Target, an anti-sigma factor antagonist from a candidate bacterial phylum (possibly one domain of it): MSTQLSIAFGESPDPAVKVVTLTGEMDEISLETLKNQMDPVLNDSAIKAVIFDLQNLSFINSKGIGYLVAVHTHLAKDHRKLLLARAQEAVMDVISLVGLTSIIPHFESPEKAFQGAL
Starting binder, a 69-residue minibinder: DDDDEEEVKEEVERFLRILVRHHKKHGPISKERFKELLKDFLEFMVDMDDDFDEDIAEELVEEAMKELE

This is the structural model for those sequences.
């Protein structure tokens, strides 16, 4: 069994804000599992914002970034938000190199991302 | 419906324009590598959104790359 990426749904002070903790690597192999687990969340209109907590994400490639853009775009159609938190240096370097933080905000903690979701 | 498709295309266009502008200012990577990144960014959109197909993705990448010229 390949488990390059583990997905956990965390607690949030607001049920309209879903915290999703990503552990491992985001690439074309692991993204299929992530997409399937996120479909119910993304299609739940009660969820106004999604926070990806990236503290345990060790790797992201261009396809992983494309998934982040796709989630952002899907949520934005209904004025819902995607926010990022706690990316490790290697992941942040990739995200910053392509300018993604100009579109999908990144925060130093899930708590600050939560305040940005309000 | 048609409004949803146009909104997705417009959001992707805005995203790609921001990336191209960033690359022009800071472009530590080659145009060839950057084009591959843009294609990878949109590949997942084709899988997730029935209204967003490969022809639209190719058109948007080509338009974005023209701004680097």

Proteins of this family typically act in bacterial gene regulation by binding anti-sigma factors. The binder sits on a mostly helical face of the target with two of its own helices. From the binder's first helix, Val8, Glu11, Phe15, Ile18, Leu19 and His22 reach the target's His72, Thr73 and Lys77 at one end and Leu97, Val98, Gly99, Leu100 and Ile103 at the other. Pro28, in the loop between the helices, meets the target's Leu97. From the second helix, Leu37, Asp40, Phe41, Glu43, Phe44, Met45 and Met48 cover the target's Leu31, Lys35, Ser62, Lys63, Ile65, Gly66, Tyr67, Ala70 and Thr73. So the site is a greasy, small-residue surface with polar spots at Ser62 and Thr73 and positive charge at Lys35, Lys63 and Lys77. Every structure and every change in binding described here is a model's prediction, not an observation.

Step 1 is Phe41→Asn, in the middle of the second helix. The modelled interaction gets weaker, so the starting design stays the baseline. Phe41 lies against the target's Ser62, Ile65, Gly66 and Val98, and the model finds no dependable placement for Asn41 there. A likely reason is that a small polar side chain gives up the greasy surface that phenylalanine offers to Ile65 and Val98.

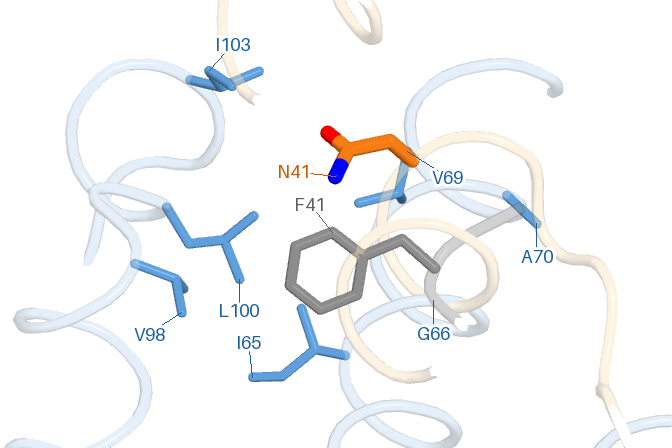
Phe41→Asn, laid onto the earlier design's pose, with the old side chain in gray, the new one in orange and the target's Ile65, Gly66, Val69, Ala70, Val98, Leu100 and Ile103 in blue. Here and below, any dashes link polar atoms that lie close in one sampled model; only those that persist from model to model count as bonds in the text.

Step 2 pairs two mutations, His22→Ile/Phe41→Asp. The predicted interaction weakens, and the baseline doesn't move. His22, near the end of the first helix, uses its side chain to hydrogen-bond the target's backbone at Ser96 and Leu97, and it also touches Val98 and Gly99. Isoleucine can't make those hydrogen bonds, and Asp41 would put a charge on a greasy patch; either could plausibly hurt. Neither new side chain is placed reliably, and the pair can't tell us how much each contributes.

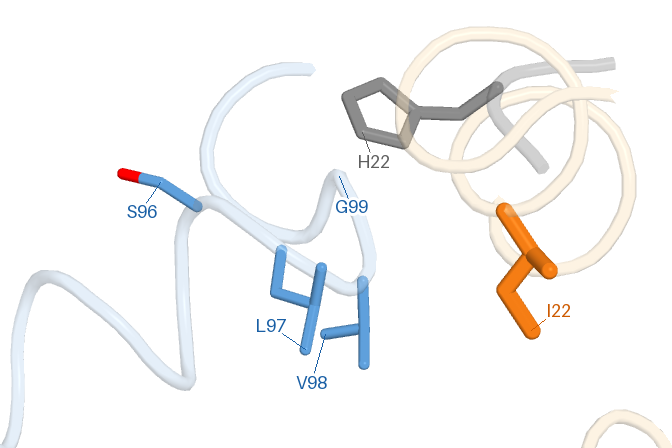
His22→Ile, laid onto the earlier design's pose, beside the target's Ser96, Leu97, Val98 and Gly99.

Step 3 is Leu19→Arg, on the first helix. In the model this makes for weaker binding, and the baseline is kept. Leu19 rests on the target's Val98, a purely hydrophobic contact, while Arg19 has no settled position against the target. The probable problem is a positive charge facing a greasy neighborhood that offers it no partner.

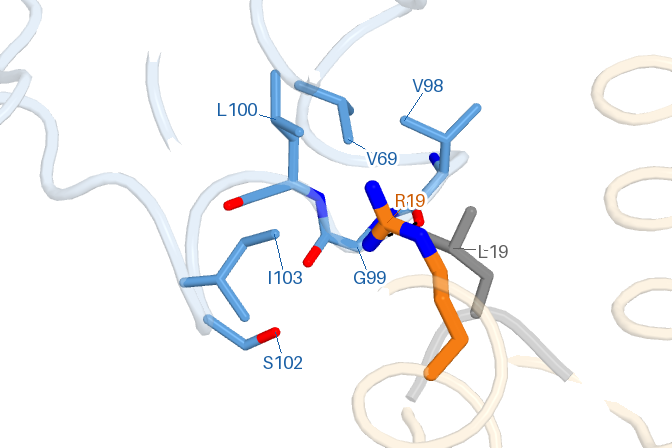
Leu19→Arg, near the target's Val69, Val98, Gly99, Leu100, Ser102 and Ile103.

Step 4 is Pro28→Leu, in the loop between the helices. The modelled interaction gets stronger, and Leu28 is carried forward in the new baseline. Both residues touch the same target residue, Leu97, so the contact list alone doesn't explain the gain. Leucine's larger, flexible greasy side chain may simply suit Leu97 better.

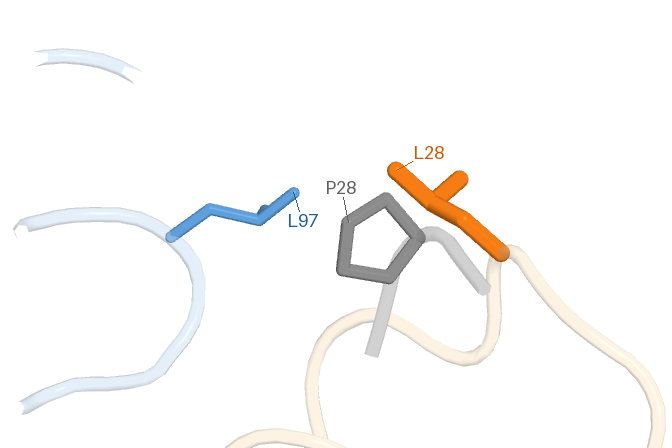
Pro28→Leu, at the target's Leu97.

Step 5 is Phe41→Asn again, now with Leu28 in place. The predicted interaction is weaker once more, and the Leu28 design remains the baseline. In this baseline the contact listed for Phe41 is the target's Ile65, and Asn41 again has no reliable placement. The inference from step 1 still fits: asparagine is a poor swap for an aromatic ring next to a greasy residue.

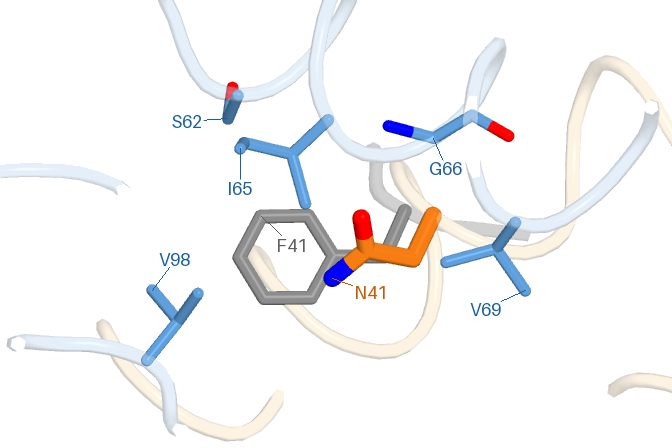
Phe41→Asn in the Leu28 background, near the target's Ser62, Ile65, Gly66, Val69 and Val98.

Step 6 is Phe44→Lys, one helical turn further from the loop. Binding is computed to be weaker, so Phe44 stays in the baseline. Phe44 covers the target's Leu31, Gly66 and Tyr67; Lys44 isn't confidently placed against any of them. Besides losing the aromatic surface, the mutation adds positive charge to a region where the target already has Lys35 and Lys63, which probably doesn't help.

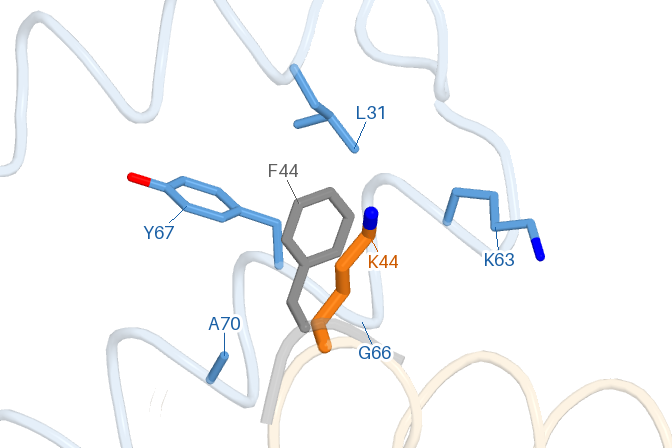
Phe44→Lys, near the target's Leu31, Lys63, Gly66, Tyr67 and Ala70.

Step 7 is Met45→Val, also on the second helix. The modelled interaction is essentially unchanged, and the baseline keeps Met45. Methionine touches the target's Ala70 and Thr73; valine touches Val69 and Ala70 instead. Elsewhere, Asp40 loses its packing against Ser62. Both side chains are hydrophobic, which may be why trading one for the other makes so little difference.

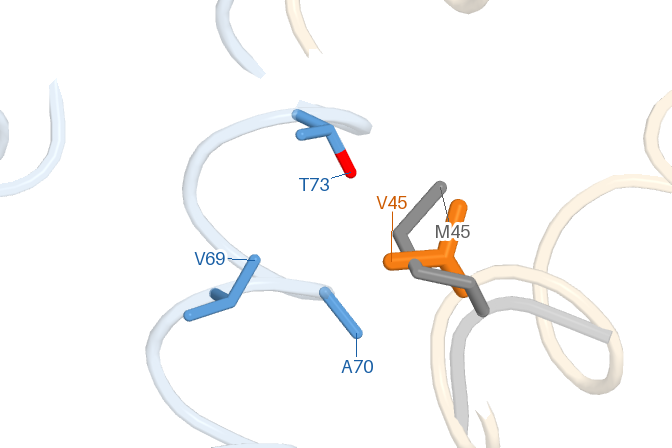
Met45→Val, over the target's Val69, Ala70 and Thr73.

Step 8 combines Asp1→Ser/His22→Asn. The predicted strength comes out about level, and the baseline isn't replaced. Residue 1 has no steady contact with the target before or after. At position 22, the histidine side chain hydrogen-bonds the target's backbone at Leu97 and touches Val98 and Gly99, while asparagine hydrogen-bonds the backbone at Val98. Asp40 again loses its packing on Ser62. Asparagine's ability to keep a polar link to the target's backbone could explain the near tie, although the paired mutation leaves that uncertain.

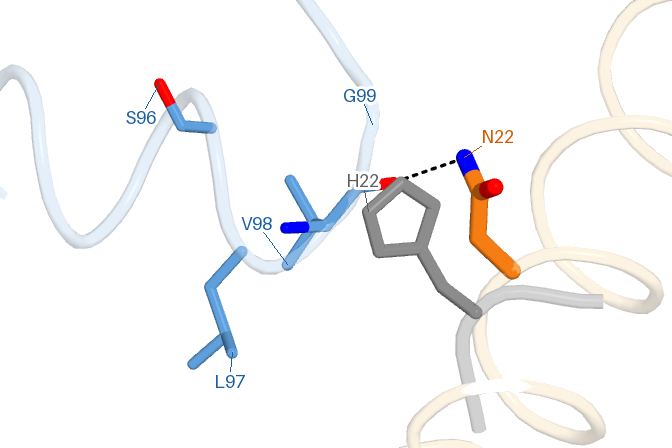
His22→Asn, near the target's Ser96, Leu97, Val98 and Gly99.

Step 9 is Asp40→Asn, on the side of the second helix that faces the target's Ser62 and Lys63. The modelled interaction gets much stronger, and Asn40 joins Leu28 in the baseline. Asp40 hydrogen-bonds Ser62 and forms a salt bridge with Lys63. Asn40 keeps the hydrogen bond and still touches Lys63, but the salt bridge is gone; Phe41 also gains contact with Thr73. Losing a salt bridge would not by itself suggest an improvement. One possible reading is that a neutral amide keeps the useful polar contact without the cost of stripping water from a charge.

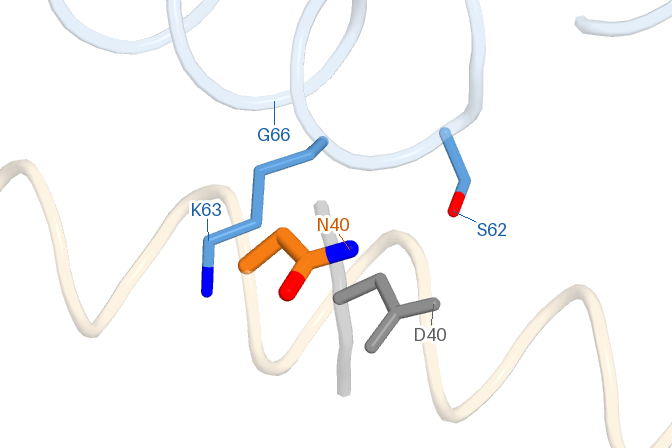
Asp40→Asn, beside the target's Ser62, Lys63 and Gly66.

Step 10 is the pair Leu28→Met/Asn40→Ala. The predicted interaction becomes much weaker, and both residues stay as they were in the baseline. Met28 still touches the target's Leu97. Ala40 still touches Ser62 but loses the hydrogen bond to it and the contact with Lys63, even as Leu37 gains packing on Ser62 and Phe41 on Gly66. The lost hydrogen bond is a reasonable suspect, since alanine's side chain can't form one, but the mutations aren't separated.

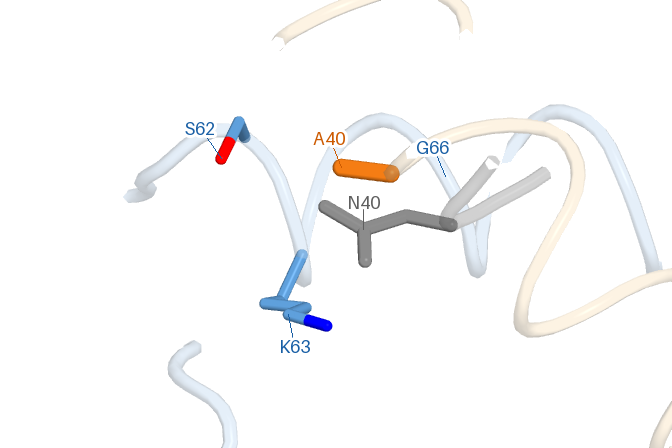
Asn40→Ala, beside the target's Ser62, Lys63 and Gly66.

Step 11 is Leu28→Phe, in the loop. The model sees practically no change in binding, and Leu28 remains in the baseline. Phenylalanine touches the target's Leu97 just as leucine does, and His22 picks up side-chain hydrogen bonds to the target's backbone at Leu97 and Gly99. Those extra bonds bring no visible benefit, for reasons the contacts don't show. Leu97 seems to accept either large hydrophobic partner.

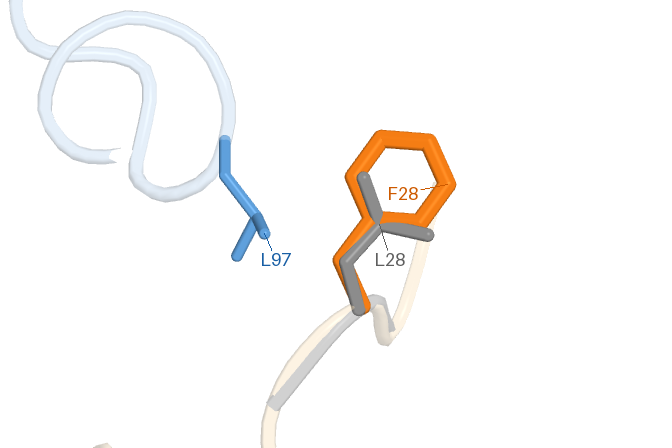
Leu28→Phe, at the target's Leu97.

Step 12 joins Leu28→Arg/Met48→Gly. The modelled interaction gets much weaker, and the baseline holds. Leu28 sits on the target's Leu97, and Met48, near the end of the second helix, covers Tyr67, Ala70, Val71 and His74. Neither replacement is reliably placed. Arginine brings charge to a greasy contact, while glycine has no side chain to cover anything, so both could contribute; their shares can't be separated.

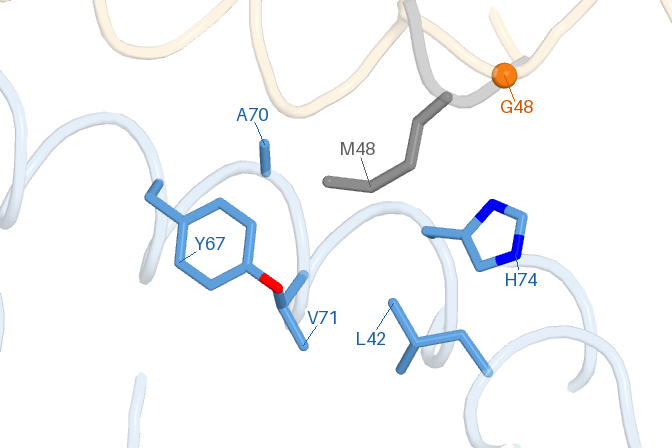
Met48→Gly, laid onto the earlier design's pose, near the target's Leu42, Tyr67, Ala70, Val71 and His74.

Step 13 is His22→Asn, this time alone and with Asn40 in the baseline. Predicted binding drops sharply, and His22 is retained. His22 rests on the target's Val98 and Gly99; Asn22 makes only marginal contact with Gly99 and Ser102, and Phe15 loses its contact with Ala76. Here asparagine has no hydrogen bond to the backbone, unlike in step 8, which may be why the same replacement fares so differently. The smaller side chain appears to depend on that bond.

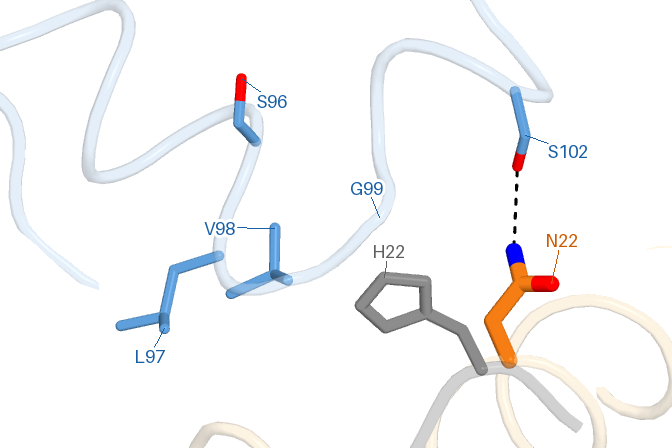
His22→Asn in the Asn40 background, near the target's Ser96, Leu97, Val98, Gly99 and Ser102.

Step 14 pairs Phe41→Asp/Met45→Leu. The modelled interaction is much weaker, and the baseline is unchanged. Phe41 now covers the target's Val69, Ala70 and Thr73, and Met45 shares Ala70 and Thr73 with it. Neither Asp41 nor Leu45 gets a dependable position. A charge at 41 is the more obvious liability on chemical grounds, because leucine is hydrophobic like methionine, but the pair doesn't prove it.

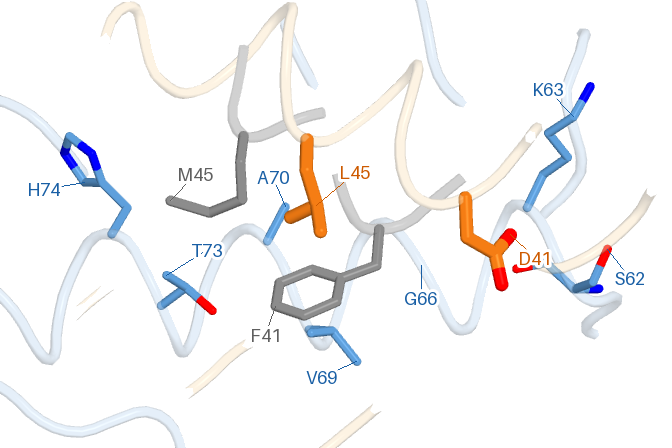
Phe41→Asp/Met45→Leu, near the target's Ser62, Lys63, Gly66, Val69, Ala70, Thr73 and His74.

Step 15 is Ile18→Val, on the first helix. The interaction is predicted to be weaker, and Ile18 stays in the baseline. Both side chains touch the target's Ile103, so the listed contact survives. Valine is one carbon smaller, and slightly less greasy coverage of Ile103 is a possible cause, though the contacts don't demonstrate it.

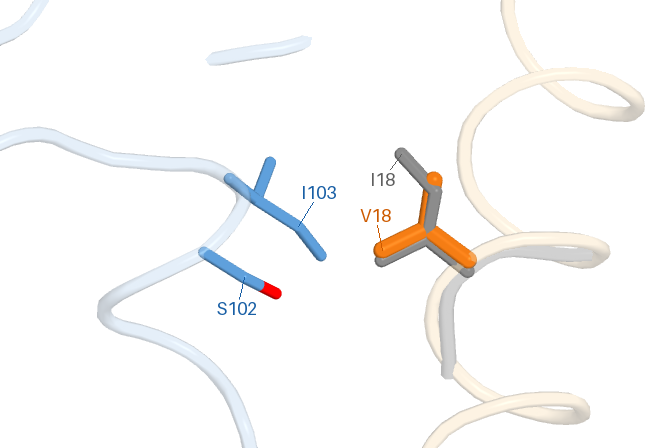
Ile18→Val, near the target's Ser102 and Ile103.

Step 16 is Glu6→Arg/Phe15→Thr, both on the first helix. The modelled interaction gets stronger, and the two mutations enter the baseline together. Residue 6 has no steady target contact in either form. Phe15 covers the target's His72, Thr73, Ala76 and Ile103; Thr15 gives up that broad packing and hydrogen-bonds Thr73. A polar side chain matching a polar target residue is a sensible partial explanation, but the contacts don't fully account for the gain, and the credit can't be divided.

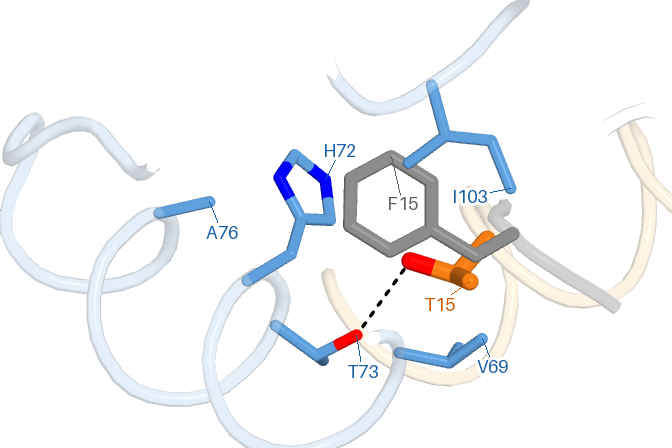
Phe15→Thr, near the target's Val69, His72, Thr73, Ala76 and Ile103.

Step 17 combines Ile18→Pro/Phe41→Tyr, one mutation on each helix. Binding is again computed to be stronger, and both mutations are carried forward. Pro18 still touches the target's Ile103. Tyr41 keeps the contacts with Val69, Ala70 and Thr73, adds Gly66, and hydrogen-bonds Thr73. Thr15 gains contact with His72 and Leu19 with Val69, while Val8 loses Lys77 and Asn40 loses a hydrogen bond to the backbone of Ser62. Tyrosine's hydroxyl, added to an aromatic ring, plausibly helps beside Thr73. Proline is usually awkward within a helix, and its own effect remains unknown here.

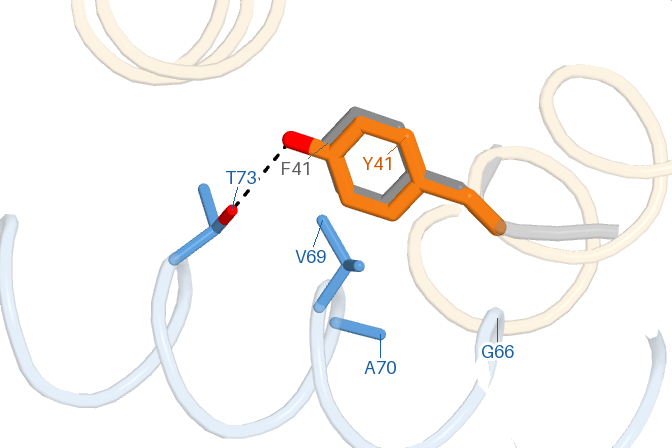
Phe41→Tyr, near the target's Gly66, Val69, Ala70 and Thr73.

Step 18 is Tyr41→Leu. The predicted interaction gets weaker, and Tyr41 stays. Leu41 still covers the target's Gly66, Val69 and Ala70, but it loses both the packing and the hydrogen bond at Thr73; Val12 gains a contact with Thr73. Leucine is greasy enough for the patch, so the likely shortfall is the missing ring and hydroxyl.

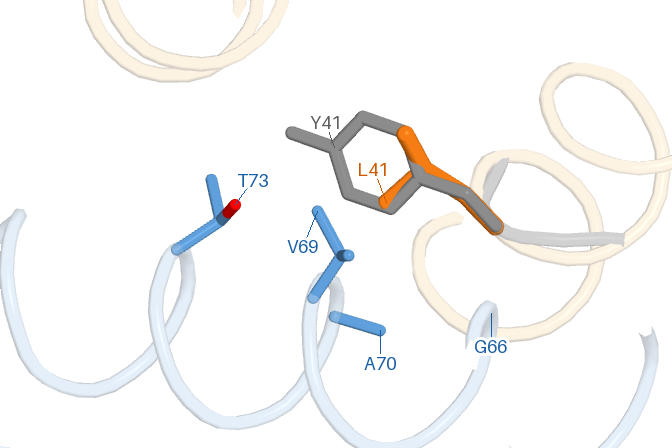
Tyr41→Leu, near the target's Gly66, Val69, Ala70 and Thr73.

The best design overall is therefore the baseline from step 17, carrying Glu6→Arg, Phe15→Thr, Ile18→Pro, Pro28→Leu, Asp40→Asn and Phe41→Tyr. Its modelled interaction is much stronger than the starting design's.

Best binder: DDDDEREVKEEVERTLRPLVRHHKKHGLISKERFKELLKNYLEFMVDMDDDFDEDIAEELVEEAMKELE

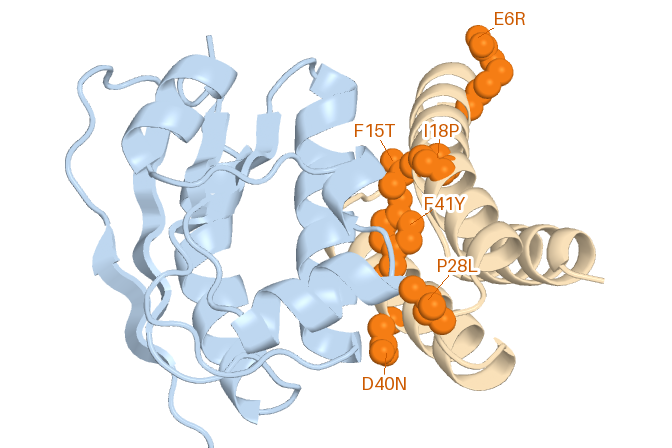
The whole final complex, with the target in pale blue, the binder in pale orange and the side chains that differ from the start as orange spheres.

As for what this target wants, the predictions favor a second helix that is hydrophobic with a few well-placed polar groups. Position 41 is the most thoroughly tested. It wants an aromatic ring over Gly66, Val69 and Ala70, preferably tyrosine, which can also hydrogen-bond Thr73, though tyrosine arrived together with Pro18. Asparagine and leucine are predicted to be weaker there, and aspartate appears only in weaker pairs. Position 44 wants to keep its phenylalanine against Leu31 and Tyr67 rather than take a lysine. Position 45 tolerates methionine or valine, and Met48 looks worth keeping, although its glycine test was shared with another mutation.

Position 40 favors a neutral side chain that can hydrogen-bond Ser62: asparagine is predicted to do much better than aspartate, and alanine does badly in a pair. In the final model, Glu43 forms a salt bridge with Lys63, Asp47 with Lys35 and Asp49 with Lys77, so acidic residues look reasonable there, but none of the three was tested.

On the first helix, position 19 needs a greasy residue, not arginine. His22 is the safer choice over asparagine, whose result swings from level to much weaker depending on the background. Thr15 and Pro18 belong to the best design, but each came in with a partner, so treat them as acceptable rather than proven. In the loop, position 28 favors a large hydrophobic side chain on Leu97, with leucine and phenylalanine about equal. The main thing to avoid is placing a charge, or a small polar group with no partner, on the greasy parts of this surface.